Designing a nanobody against a DUF305 protein

The target is a DUF305 domain-containing protein from Terrabacter sp. Soil810.

Target sequence: MSMFDGLSLMSMEEMTQLVTATGASFDRMWMQMMIKHHERAVAVARTELSQGSNGEAKQLAQAIIDARTKEIATMRALLKSALK

Starting nanobody, numbered sequentially along its chain like the target: QVQLVESGGGPVEAGGSLRLSCAASGRTFSIYFMAWFRQAPGKEREFLSVLRWSDGSTSIADSVKGRFTMSRDPAKITVYLQMNGLKPEDTAVYYCAAIQETRGGPTGLPIPRFDWGQGTQVTVSS

Folding the sequences together gives this model.
């Protein structure tokens, strides 16, 4: 099943910016990019829950939502506490 | 983890050309990007080029655009840096990097992992 990793979804422009960044700028940039891509994956998974009919596909969609939502919350907390 | 071996460095006269190679081995199935950097004595490491493994597309730093190009051989899991019109200021140790995603820290948050080669010396004489 298609589980999107952050690196697999990055554009060349995003990756070029990331590899030239250092320290706190690198960490902030990485987490912001990952949140963006995770939110897209969650939106796709929610569409499967509302419109699909296959129970196994819906179970996978729910697992994606749960995992990605937890990671988004973690990254948002880190952005608030480490980079204020 | 990925092991990287750079080769192809050495002495070259100004105006000359070199092609650097970086061969990857180990857990290469998870490489998303490969990159070239260089570090001259007393200077910070400088980004030169990045290649996306899935489609071979590249981006080149402005400072070397028009002189350097990056390419790959997917069968050998190897990237190259073709360097033309070399100048004394190109003298540096050139490093290859492989960029993977891994889970790290107590939360298991996905993070980028960089594996680096030991570098290859390029010395451009005037």
């Amino acid at each position: 099943m298609s589980m999107f990793d952050g690196l697999s979804l990055m554009s060349m422009e995003e990756m070029t910016q990331l590899v030239t960044a250092t320290g706190a700028s690198f960490d902030r940039m990485w987490m912001q990019m990952m949140i963006k891509h995770h939110e897209r994956a969650v939106a796709v998974a929610r569409t499967e829950l509302s419109q699909g009919s296959n129970g196994e596909a819906k179970q996978l969609a729910q697992a994606i939502i749960d995992a990605r939502t937890k990671e988004i919350a973690t990254m948002r907390a880190l952005l608030k506490s480490a980079l204020k | 983890q990925v092991q990287l071996v750079e080769s192809g460095g050495g002495p070259v006269e100004a105006g000359g050309s070199l092609r650097l190679s970086c061969a990857a081995s180990g857990r290469t199935f998870s490489i998303y990007f490969m990159a070239w950097f260089r570090q001259a004595p007393g200077k910070e490491r400088e980004f030169l080029s990045v290649l996306r493994w899935s489609d071979g597309s590249t981006s080149i730093a402005d400072s070397v655009k028009g002189r350097f190009t990056m390419s790959r051989d997917p069968a050998k899991i190897t990237v190259y840096l073709q360097m033309n019109g070399l100048k004394p200021e190109d003298t540096a140790v050139y490093y290859c990097a492989a960029i993977q995603e891994t889970r790290g820290g107590p939360t298991g948050l996905p993070i980028p992992r960089f594996d680096w080669g030991q570098g290859t010396q390029v010395t451009v004489s005037s």

All structures and binding effects here are computed predictions, not experimental measurements.

1. Does binding drop when I99Q, T107F and P110A are made in the starting design, the first template? Yes, it is predicted to drop sharply. In the template's CDR3 loop, I99 rests against target M15 and T107 against target T74, while P110 touches target M34 and hydrogen-bonds through its backbone to target W30. The variant cannot be placed reliably on the target, so its contacts are unknown, and no single substitution can be blamed.

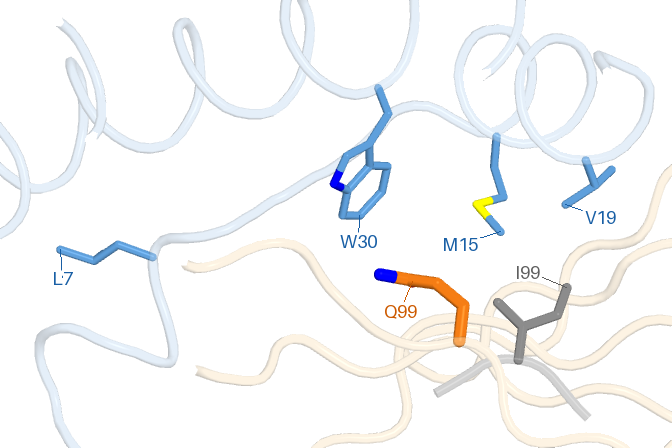
I99Q near target L7, M15, V19 and W30, with the old side chain gray, the new one orange and target residues blue. These views use one predicted model apiece and draw its polar contacts as dashes; some don't hold up in repeat predictions, and the text doesn't count them.

2. Are F33I, L109F and P112L together positive, negative or null for affinity? Negative, the prediction says. Binder F33 lies against target M12 and M15, L109 against target E71, T74 and M75, and P112 against target F26 and W30. The replacements are all nonpolar, yet no dependable complex emerges, which suggests that shape matters as well as hydrophobicity.

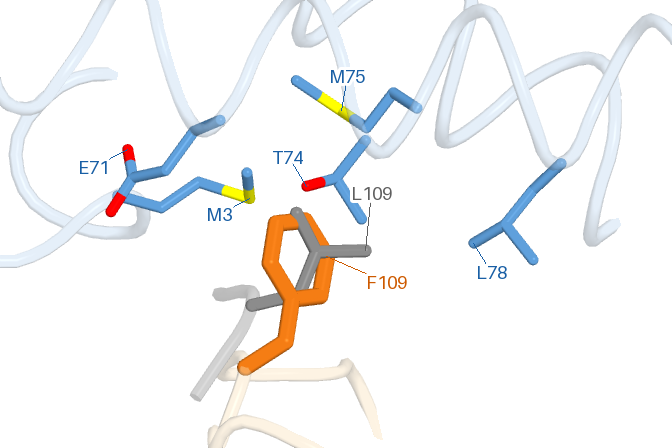
L109F beside target E71, T74, M75 and L78.

3. Does P112W alone help or harm binding? It harms predicted binding. The template's compact proline fits against the aromatic rings of target F26 and W30, whereas the tryptophan design has no clear binding position. The larger side chain may not fit, or the loop may need proline's rigidity.

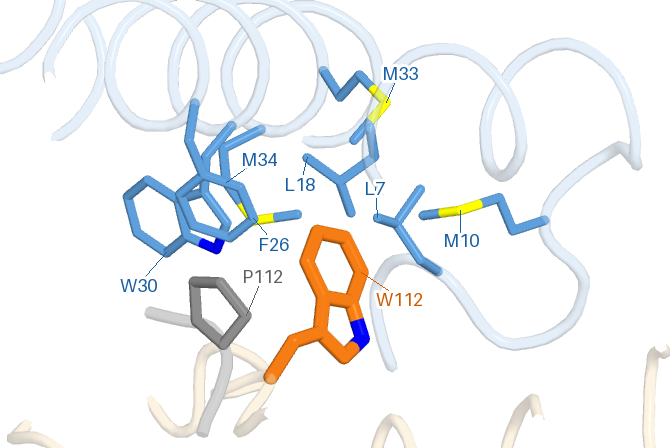
P112W among target residues including F26, W30 and M34.

4. If R52W and S59T were the only differences from the template, would binding remain the same? No, it is expected to decrease greatly. R52 in CDR2 hydrogen-bonds to the backbone of target M10 and leans on target M12, while binder S59 only grazes target M12 and T16. Losing arginine is a plausible cause, but the substitutions come together and their new contacts are uncertain.

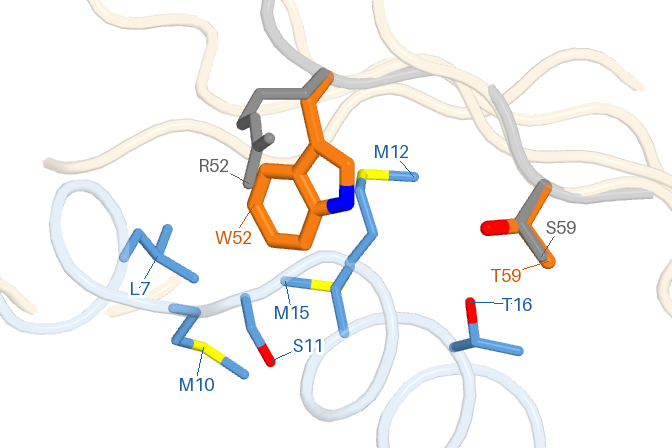
R52W and S59T, laid onto the template's pose, near target M10, M12 and T16.

5. Is the design with T58G and F114Y likely to gain or lose affinity? It is predicted to lose affinity. Binder T58 hardly reaches target M12, while F114 sits against target V19 and F26. A hydroxyl may be unwelcome on that nonpolar patch, or glycine may loosen CDR2; without a trustworthy structure of the variant, both remain guesses.

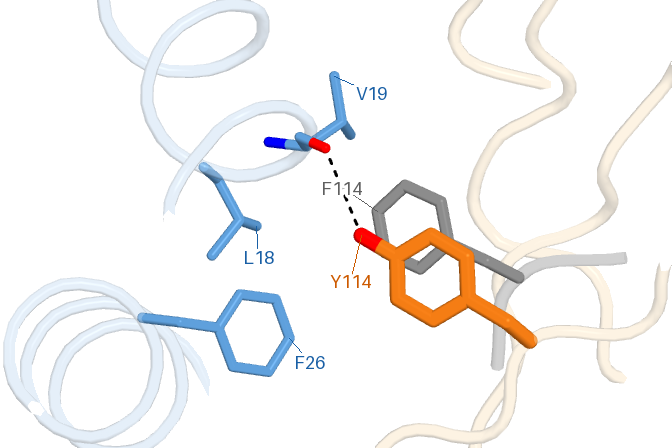
F114Y beside target L18, V19 and F26.

6. Does binding drop with R52F on its own? Yes, it drops in the model, and the binder's placement becomes uncertain. Phenylalanine could in principle cover target M12, but its side chain cannot hydrogen-bond to the backbone of target M10. The position seems to benefit from arginine's polarity or flexible reach.

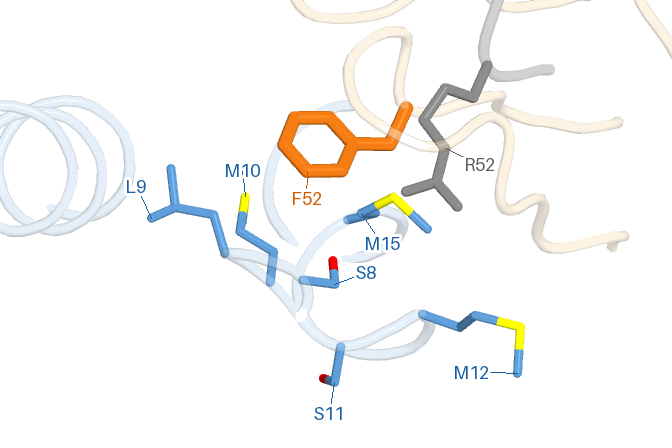
R52F near target M10, S11, M12 and M15.

7. How do R52L, S59K and L109Y rate for affinity: positive, negative or null? Negative, by prediction. The design gives up the arginine beside target M10 and M12, adds a charge near target T16, and enlarges the residue facing target E71, T74 and M75. No reliable arrangement is found, and the separate effects are unknown.

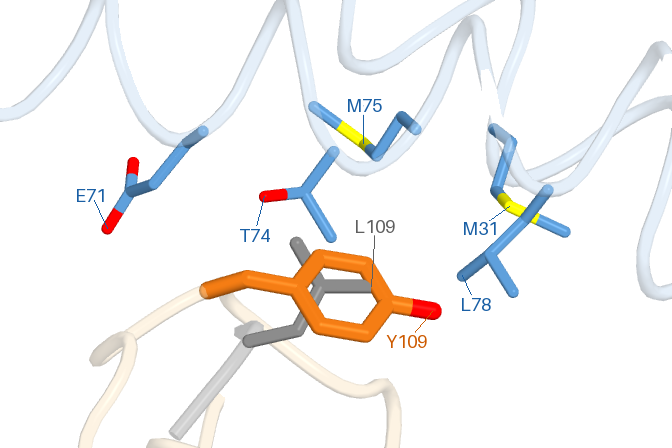
L109Y beside target E71, T74, M75 and L78.

8. Plainly, do T107S and F114E help or harm? They are predicted to harm binding. Serine lacks the methyl group of the threonine touching target T74, and glutamate replaces the ring lying on target V19 and F26. The new contacts are unresolved, though burying a charge against such a greasy surface is usually costly.

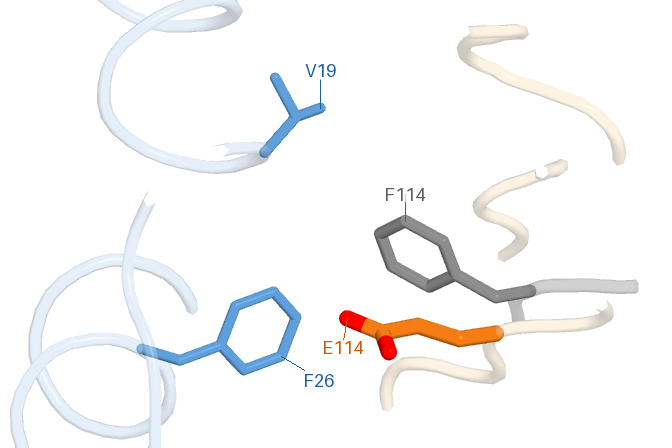
F114E beside target V19 and F26.

9. If Q100Y were the only change, would binding stay the same? No, computed binding decreases. Binder Q100 merely brushes target L7, and the tyrosine design has no settled position, so the contacts do not explain the loss. The starting design remains the template.

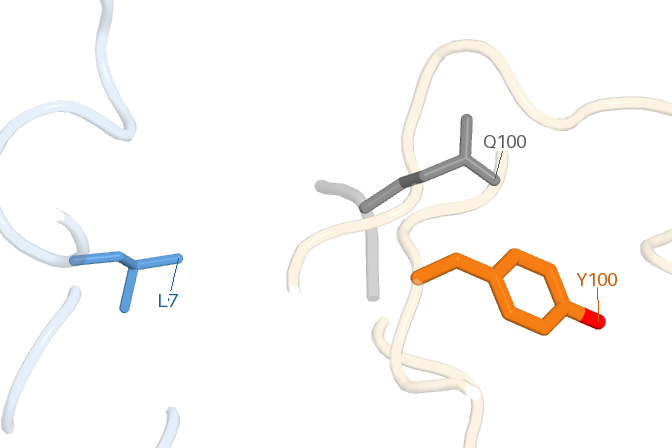
Q100Y near target L7.

10. Is affinity likely to be gained or lost with F33W and T58V? A gain is predicted. Where F33 in CDR1 touches target M12 and M15, W33 also reaches target L7 and M10 and hydrogen-bonds to the L7 backbone. Binder V58, like the threonine before it, scarcely meets target M12. Elsewhere, binder Y32 gains contact with target D5 and V50 with target M15, while R52 loses its packing on target M12. Tryptophan's broader ring and its NH donor are the likelier explanation, though F33W is not tested alone. This design becomes the template.

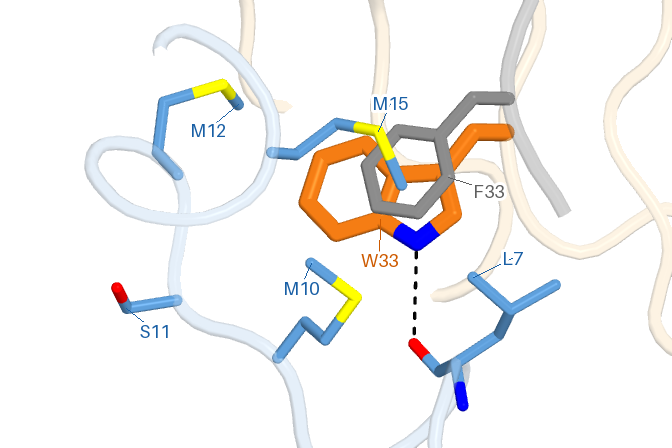
F33W among target L7, M10, S11, M12 and M15.

11. Does binding to the target drop with Y32P? No, it is predicted to climb. Proline keeps the tyrosine's contacts with target L7 and S8 but gives up its hydrogen bond and packing with target D5. Binder E101 now meets target W30, while I99 leaves target L7 and F114 leaves target V19. These exchanges do not obviously explain the gain; proline may steady CDR1 in a useful shape. Y32P joins the template.

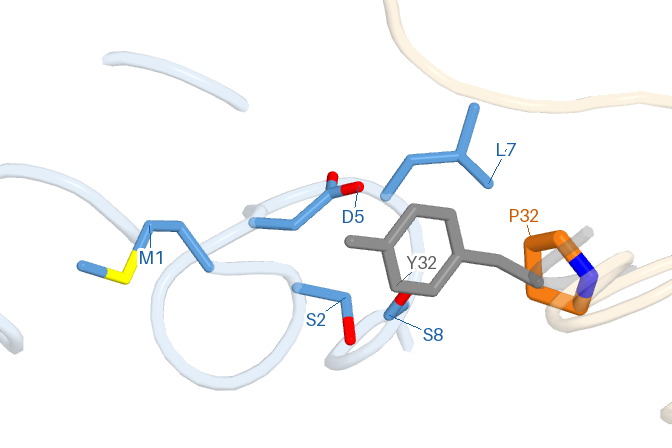
Y32P near target D5, L7 and S8.

12. Is S57T positive, negative or null for affinity? Null, most likely, as the prediction hardly moves. Threonine turns a glancing touch on target M12 into closer packing, and binder R52 regains contact with that methionine. Added contact evidently need not bring a benefit, and the template keeps S57.

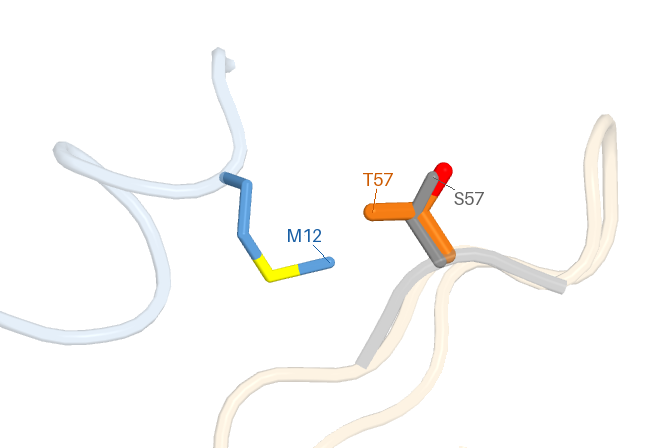
S57T beside target M12.

13. Do Q100S, G104S and P106S help or harm binding? They help, according to the model. Binder S100 only skims target L7, as glutamine does, and positions 104 and 106 make no lasting target contact before or after. Binder R52 and S57 settle onto target M12 as S59 leaves it, and I99 gains contact with target M15. The benefit may be indirect, through the shape of CDR3, and cannot be assigned to one serine. All three enter the template.

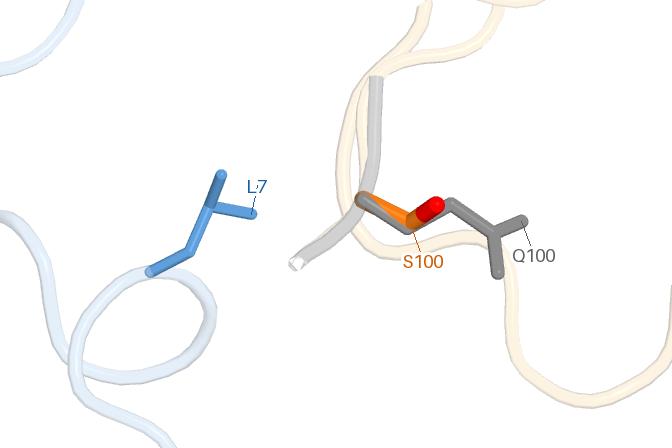
Q100S near target L7.

14. With R103F, P112L and R113K as the only differences, would binding remain the same? No, a large decrease is predicted. Binder R103 forms a salt bridge with target E71, despite lying near the like charge of target R68, whereas F103 finds no stable partner. L112 keeps proline's contact with target W30 but trades target F26 for M15 and L18. Binder position 113 has no persistent contact either way. The whole binder shifts: W33 loses its hold on target L7 in favor of S8 and S11, and V50 leaves target M15. Changes in CDR3 thus appear able to unsettle the other loops.

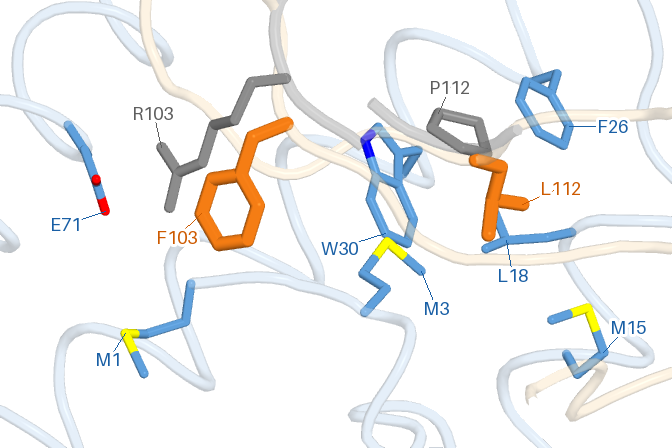
P112L and R103F with target M15, L18, F26, W30 and E71.

15. Should the design with R103Y and P112Y gain or lose affinity? It is expected to lose a great deal. Tyrosine cannot reproduce the salt bridge to target E71, and it is much bulkier than the proline against target F26 and W30. Either change could matter, and no convincing complex is available to tell them apart.

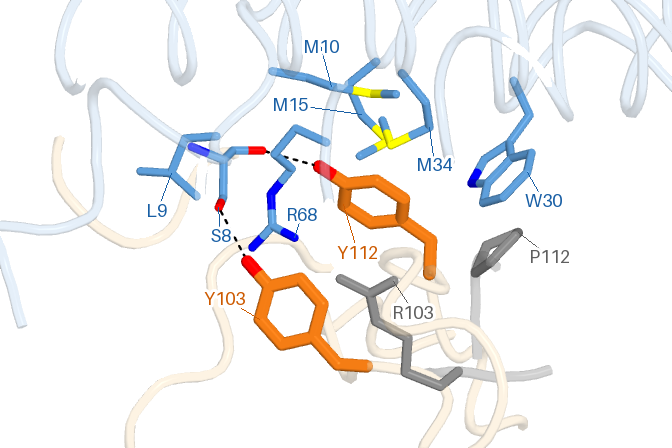
P112Y and R103Y with target residues including M15, W30, M34 and R68.

16. Does binding drop with F29I and P110R? Yes, modelled binding drops. I29 loses phenylalanine's faint touch on target M1. R110 keeps the backbone hydrogen bond to target W30 and adds a bond to the backbone of target F4, but brings its positive charge close to target R68. Binder R103 is no longer near that arginine, and I99 loses target M15. Charge repulsion or the loss of proline's stiffness may outweigh the new bond.

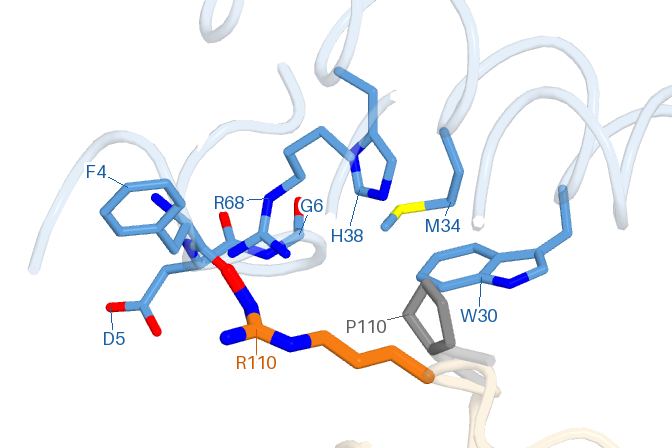
P110R near target F4, W30, M34 and R68.

17. Does F29L rate as positive, negative or null? Most likely null for predicted affinity. The marginal contact with target M1 disappears, as does the packing of binder I99 on target M15, and the template keeps F29. Similar losses occur in the previous design, which points toward P110R as the trouble there, although leucine and isoleucine need not behave alike.

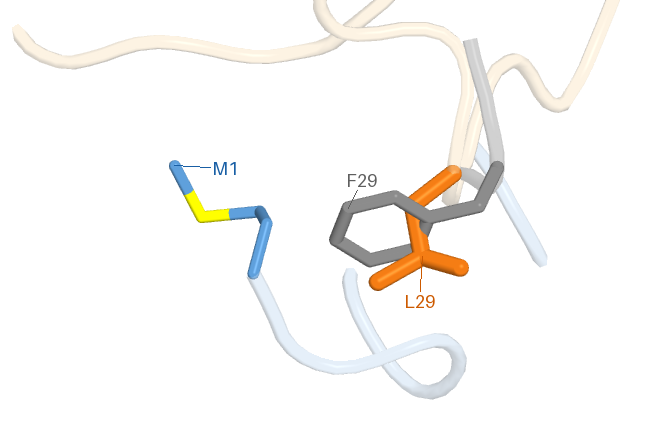
F29L near target M1.

18. Do P32M, R52V and P110S help or harm? They severely harm predicted binding. In the template, P32 rests on target L7 and S8, R52 lies on target M12, and the P110 backbone bonds to target W30. The variant cannot be positioned with confidence. Removing the prolines may loosen both loops, and valine lacks arginine's reach and polarity, but these effects are not separated.

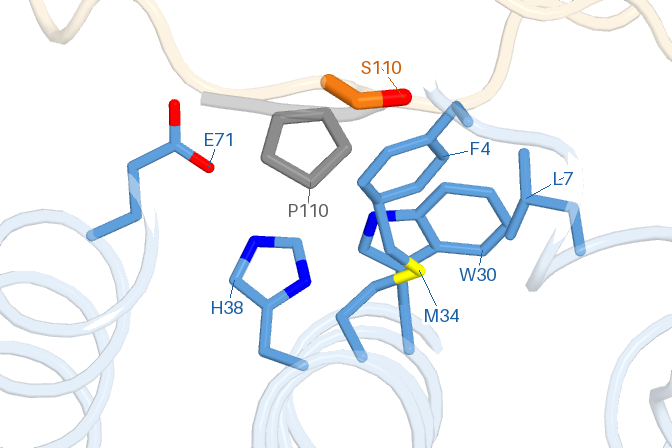
P110S near target W30, M34, H38 and E71.

The best design overall is design 13, which carries Y32P, F33W, T58V, Q100S, G104S and P106S. It is predicted to bind far better than the start, with a confidently modelled interface.

Final sequence: QVQLVESGGGPVEAGGSLRLSCAASGRTFSIPWMAWFRQAPGKEREFLSVLRWSDGSVSIADSVKGRFTMSRDPAKITVYLQMNGLKPEDTAVYYCAAISETRSGSTGLPIPRFDWGQGTQVTVSS

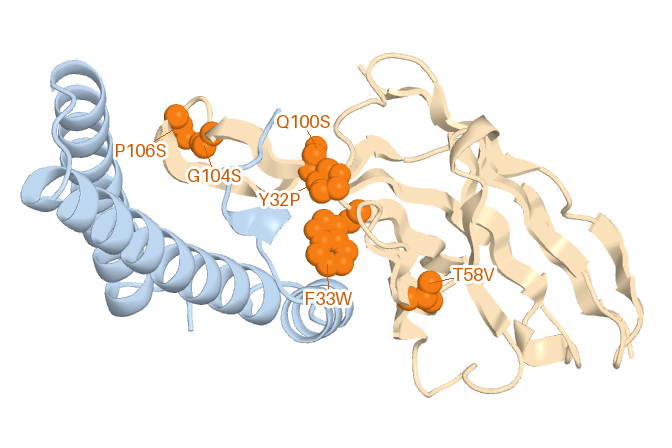
The whole final complex, with the target pale blue, the binder pale orange and side chains that differ from the start as orange spheres.

What does this target want from a binder? The predictions favor close nonpolar packing on its methionine-rich and aromatic helical surfaces, supported by well-placed polar bonds. In CDR1, they favor proline at 32 against target L7 and S8, and tryptophan at 33, introduced alongside V58, spanning target L7, M10, M12 and M15. In CDR2, they favor arginine at 52, beside target M12.

In CDR3, the favored design keeps L109 against target E71, T74 and M75, compact prolines at 110 and 112 around target W30, and F114 on target F26. Binder R103 pairs with target E71, and E101, which is never varied, bonds to the backbone of target G6 and L7. Serines at binder positions 100, 104 and 106 are favored as a group.

The clearest things to avoid, each predicted to weaken binding on its own, are R52F, Q100Y and P112W. Every other design replacing binder R52 or P112 also fares worse. So do those with aromatics at 103 or 109, more polar residues at 114, or no proline at 110, though that evidence comes only from combined substitutions.